Interviewer: How does an antibody grip a surface that mixes greasy helical side chains with charged ones? The target is a rhodanese domain-containing protein from unclassified Bacteroidota.

Target: MIYDKIITPLQLKKKIANEDELFIIDTRENTSFLKPIDSAIRLPASKIMEKLDTLPKEKPIILYCSHGVDSFFLMNILITEYGYTDVYSLKSGLEGWHKFIEKGAQ

Starting antibody: VH: EVQLVESGGGLVQPGGSLRLSCAASGYIDDSGSIHWVRQAPGKGLEWIGGIDELDGKAIFSPKFKGRFTISADTSKNTAYLQMNSLRAEDTAVYYCARFLYEEMQTYWGQGTLVTVSS VL: DIQMTQSPSSLSASVGDRVTITCRASSSQKLALYHWYQQKPGKAPKLLIYSTRGLQSGVPSRFSGSRSGTDFTLTISSLQPEDFATYYCQQGYHFSKTATFGQGTKVEIK

Designer: It has to cover the hydrophobic groups without stranding the polar ones. Every structure and binding outcome here is computed, not measured. Numbering is sequential along each chain, and residues not marked heavy or light are the target's. The parent is the best design so far.

Interviewer: Take phenylalanine in place of both light Leu33, which touches Phe73, Asn76 and Ile77, and light Tyr50, which touches Ile2. Is predicted binding worse?

Designer: Yes, far worse. No reliable pose emerges. Crowding or the lost hydroxyl could be responsible.

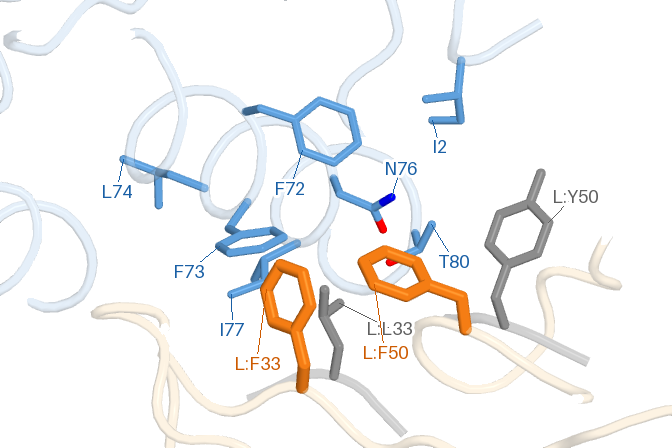
Phenylalanines at light 33 and 50 near Ile2, Phe73 and Ile77, with old side chains gray, new ones orange and target residues blue. Dashes in these pictures mark polar contacts in a single prediction; the text follows the consensus of the predictions, so the two can differ.

Interviewer: Next, glutamate in place of light Lys30, against Met49, and phenylalanine in place of light His94, which touches Val69 and Phe73 and hydrogen-bonds to Asp70. Is predicted binding lower or higher?

Designer: Higher, making this the parent. Light Glu30 keeps Met49 and adds a backbone hydrogen bond to Tyr82. Light Phe94 lies against Ala45, Asp70, Phe73 and Leu74. Burying that ring plausibly helps, though either mutation could contribute.

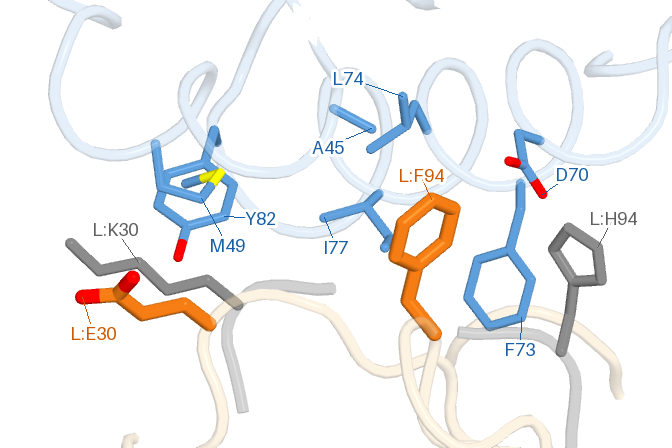
Light Phe94 and Glu30 near Phe73, Met49 and Tyr82, with the old binder overlaid on the new pose.

Interviewer: Does glycine in place of that light Glu30, with leucine in place of light Tyr50 beside Ile2, outperform the parent?

Designer: No, it is predicted to underperform badly, with no dependable pose. Glycine may loosen the loop, and leucine removes an aromatic surface.

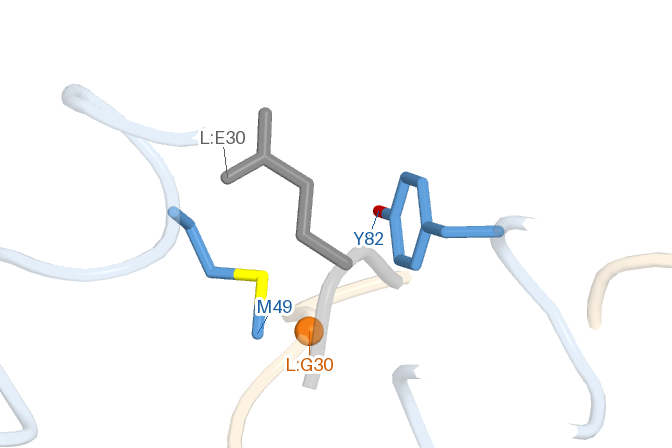
Glycine at light 30, with Met49 and Tyr82.

Interviewer: Consider valine in place of heavy Glu103, which grazes Tyr3 and Phe72, and threonine in place of light Ser51, which hydrogen-bonds to Asn76 and touches Thr80. Is binding impaired?

Designer: Yes, severely, in the prediction. Heavy Val103 makes a backbone hydrogen bond to Tyr3, but light Thr51 merely rests against Asn76. Its extra methyl may misalign the hydroxyl.

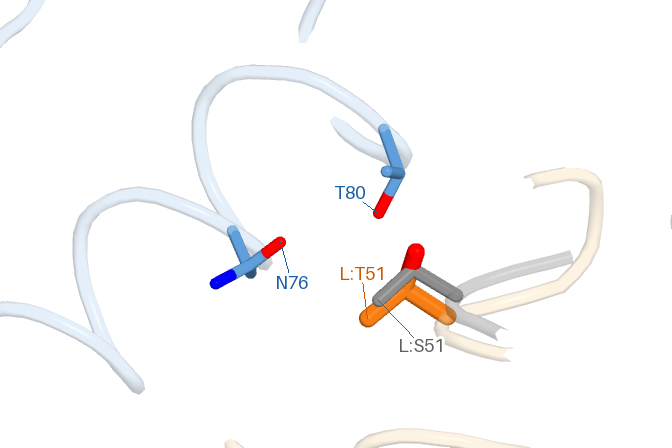
Threonine at light 51, with Asn76 and Thr80.

Interviewer: Would lysine in place of light Glu30, by Met49 and Tyr82, and valine in place of that same light Ser51 bind worse?

Designer: Yes, far worse computationally, with no trustworthy pose. The starting design accommodates this lysine, so suspicion falls on valine, whose side chain cannot hydrogen-bond.

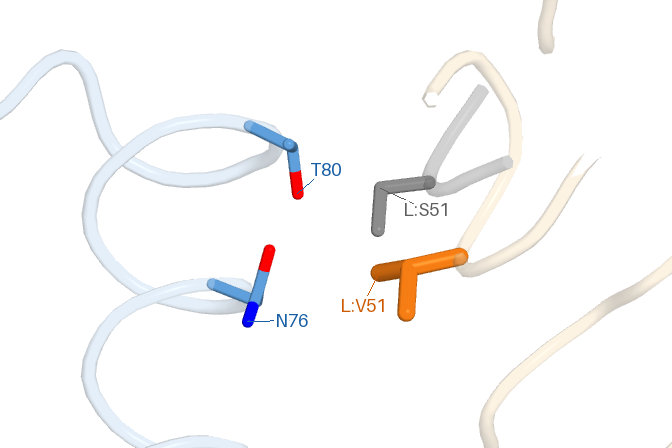
Valine at light 51, with Asn76 and Thr80.

Interviewer: Heavy Glu102 touches Gly68 and Lys91 and hydrogen-bonds to Ser92's backbone, while light Thr52 hydrogen-bonds to Glu81. With valine in place of each, is predicted binding lower or higher?

Designer: Much lower. Heavy Val102 meets Ile6 instead, and light Val52 only brushes Glu81. These polar sites probably want polar partners.

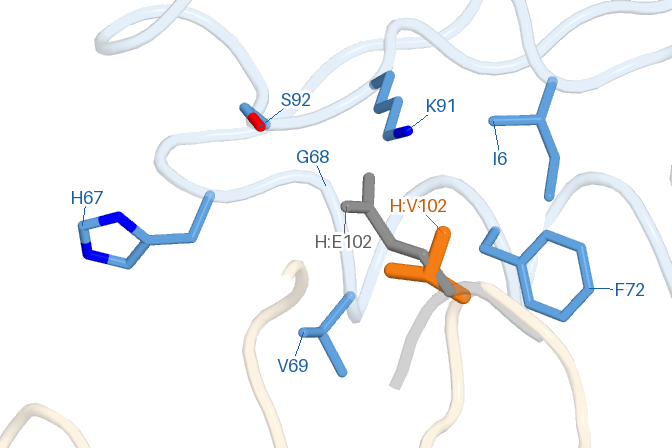
Valine at heavy 102, with Ile6, Gly68, Lys91 and Ser92.

Interviewer: Try valine in place of heavy Met104, which touches Phe72 and makes a backbone hydrogen bond to Tyr3, and tryptophan in place of light Tyr50, against Ile2. Does that beat the parent?

Designer: No, it is predicted to underperform. Heavy Val104 keeps only Phe72. Light Trp50 leaves Ile2 for Phe72 and hydrogen-bonds to Asn76, while light Ser51 switches its bond from Asn76 to Thr80. The new contacts apparently fail to repay the old.

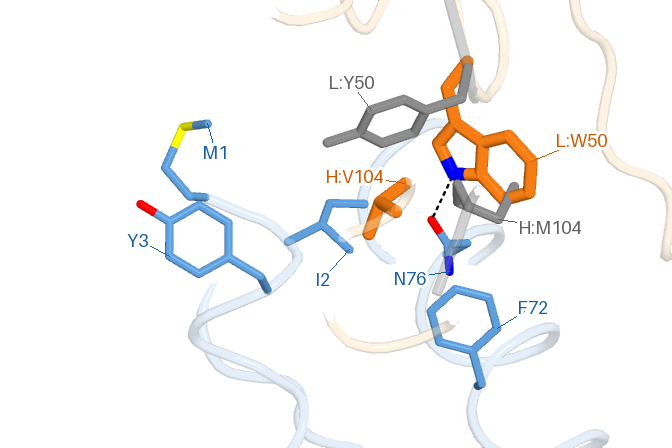
Heavy Val104 and light Trp50, with Ile2, Tyr3, Phe72 and Asn76.

Interviewer: Does proline in place of heavy Glu103, grazing Tyr3 and Phe72, plus glutamate in place of light Phe95, against Ala45 and Ser46, impair binding?

Designer: Yes, the predicted loss is large, and no pose is convincing. Proline constrains the backbone, and glutamate may be repelled by nearby Asp70.

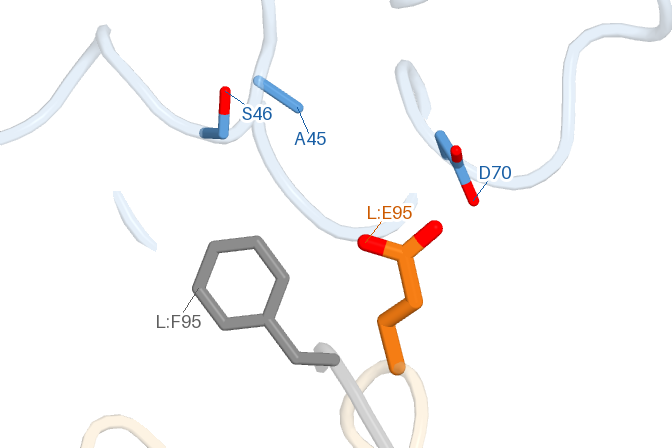
Glutamate at light 95, overlaid on the parent's pose near Ala45, Ser46 and Asp70.

Interviewer: Is binding worse with phenylalanine in place of heavy Tyr101, against Val69, and proline in place of light Arg53, which hydrogen-bonds to Thr80's backbone?

Designer: Yes, far worse in the model, and the pose is uncertain. Proline cannot donate that bond, though the missing tyrosine hydroxyl may also matter.

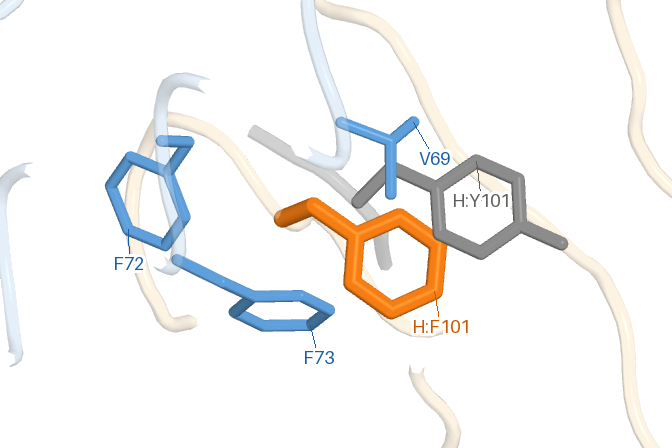
Phenylalanine at heavy 101, with Val69, Phe72 and Phe73.

Interviewer: Now tyrosine in place of light Ser51, by Asn76 and Thr80, and leucine in place of light Phe95, by Ala45 and Ser46. Lower or higher?

Designer: Predicted binding is lower. Light Leu95 keeps both contacts. Light Tyr51 touches Ile2, Asn76 and Thr80 without the hydrogen bond, suggesting that added surface cannot replace it.

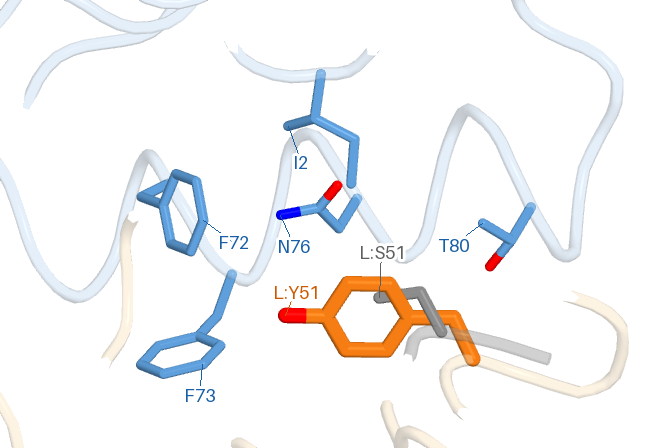
Tyrosine at light 51, with Ile2, Asn76 and Thr80.

Interviewer: Does tyrosine in place of heavy Asp29, which has no stable contact, with valine in place of light Gly92, barely reaching Phe73, outperform the parent?

Designer: It does in the prediction, and becomes the parent. Heavy Tyr29 makes no lasting contact either, but light Val92 and light Lys97 now press against Phe73. Covering that ring may explain the gain, even though heavy Glu102 loses Gly68, Lys91 and Ser92.

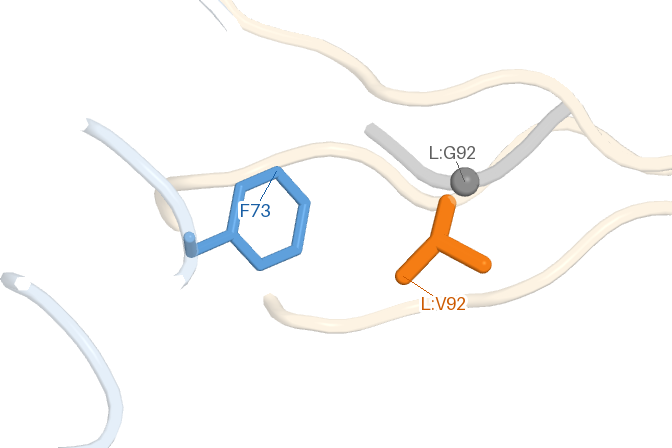
Valine at light 92, with Phe73.

Interviewer: Does phenylalanine in place of both heavy Tyr101, on Val69, and light Leu33, on Phe73, Asn76 and Ile77, impair binding?

Designer: Yes, greatly, as modelled. Both keep their partners and heavy Phe101 adds Phe73, but light Val92 loses Phe73 and light Tyr50 loses Ile2. The larger light Phe33 may displace its neighbors.

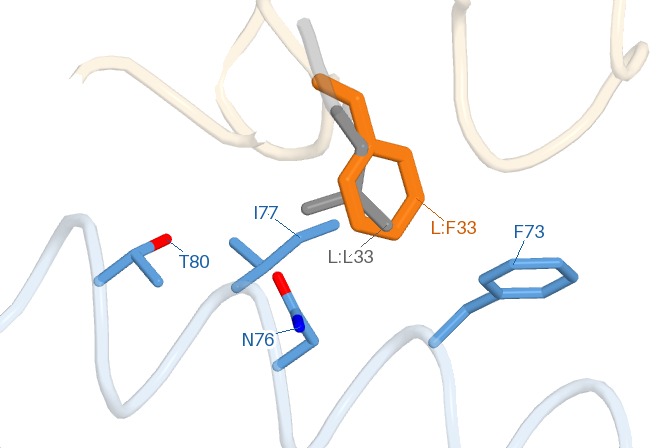
Phenylalanine at light 33, with Phe73, Asn76 and Ile77.

Interviewer: Is binding worse with serine in place of light Arg53, bonded to Thr80's backbone, and glutamine in place of light Val92, on Phe73?

Designer: Yes, it is predicted to be worse. Light Gln92 still touches Phe73, but light Ser53 seems too short to reach Thr80. Light Leu31 also loses Ile48 and Leu74.

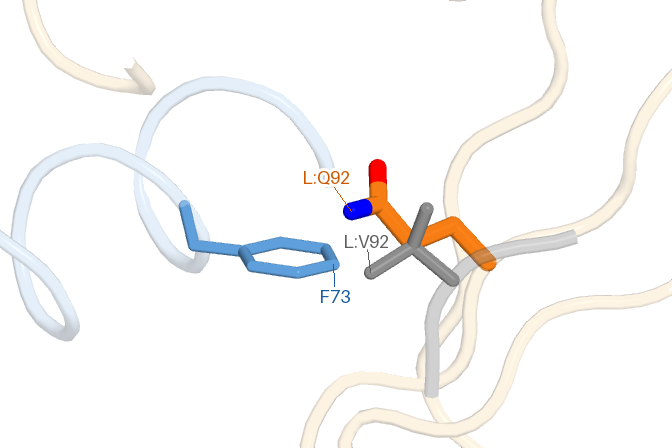
Glutamine at light 92, with Phe73.

Interviewer: Take aspartate in place of light Tyr93, which skims Phe73, and tyrosine in place of light Ala99, with no persistent contact. Is predicted binding lower or higher?

Designer: Higher, so both carry forward. Neither gains a contact, although heavy Glu102 recovers Gly68, Lys91 and Ser92. Any effect is probably indirect, perhaps through loop shape.

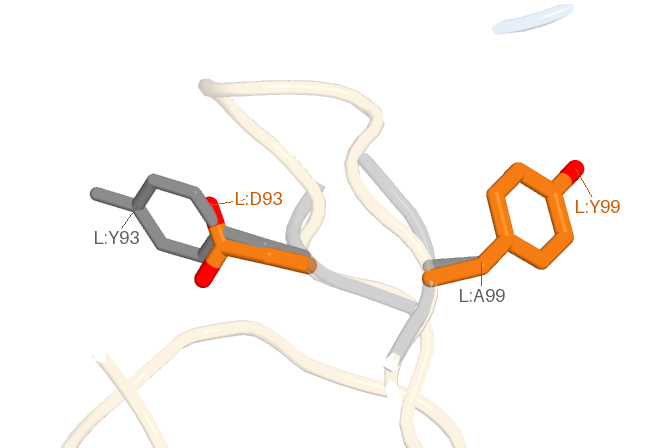
Light Asp93 and Tyr99, with no target residue close enough to draw.

Interviewer: Does histidine in place of heavy Ser31, with asparagine in place of heavy Asp55, neither previously in steady contact, outperform the parent?

Designer: No, predicted performance is on par, and the parent stays. Heavy His31 just grazes Val69 and heavy Asn55 engages nothing, consistent with peripheral positions.

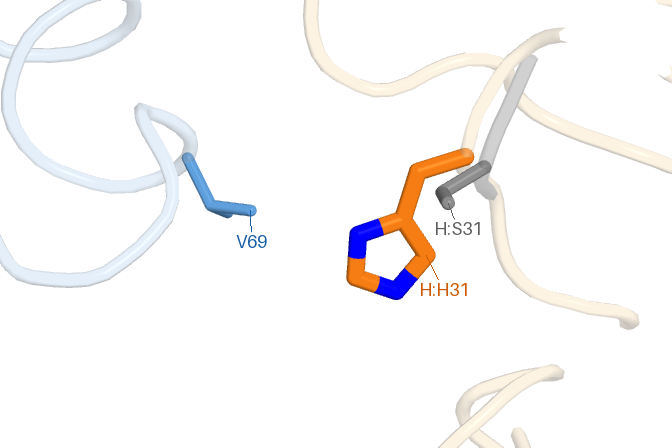
Histidine at heavy 31, with Val69.

Interviewer: Which design is best overall?

Designer: The one carrying heavy Tyr29 and light Glu30, Val92, Asp93, Phe94 and Tyr99. It is predicted to bind far better than the start, with a confidently modelled interface.

Final antibody: VH: EVQLVESGGGLVQPGGSLRLSCAASGYIYDSGSIHWVRQAPGKGLEWIGGIDELDGKAIFSPKFKGRFTISADTSKNTAYLQMNSLRAEDTAVYYCARFLYEEMQTYWGQGTLVTVSS VL: DIQMTQSPSSLSASVGDRVTITCRASSSQELALYHWYQQKPGKAPKLLIYSTRGLQSGVPSRFSGSRSGTDFTLTISSLQPEDFATYYCQQVDFFSKTYTFGQGTKVEIK

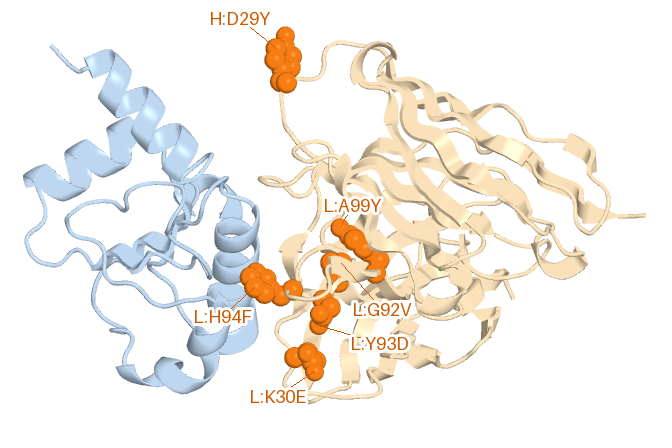
The final complex, target pale blue and binder pale orange, with changed side chains as orange spheres.

Interviewer: What does this target want?

Designer: The predictions favor close-fitting hydrophobic cover around Phe73, Leu74 and Ile77, supplied by light Leu31, Leu33, Val92 and Phe94. Beside these sit light Phe95 on Ala45, light Tyr50 on Ile2, heavy Tyr101 on Val69 and heavy Met104 on Phe72.

Around that core they favor polar partners: small light Ser51 for Asn76, light Thr52 and Arg67 for Glu81, long light Arg53 for Thr80's backbone, light Lys97 for Asp70, and heavy Glu102 near Lys91 and Ser92. They argue against extra bulk at light 33, branching at light 51, prolines in these contact loops, and trading hydrogen bonds for grease. Because mutations come in pairs, each individual preference remains an inference.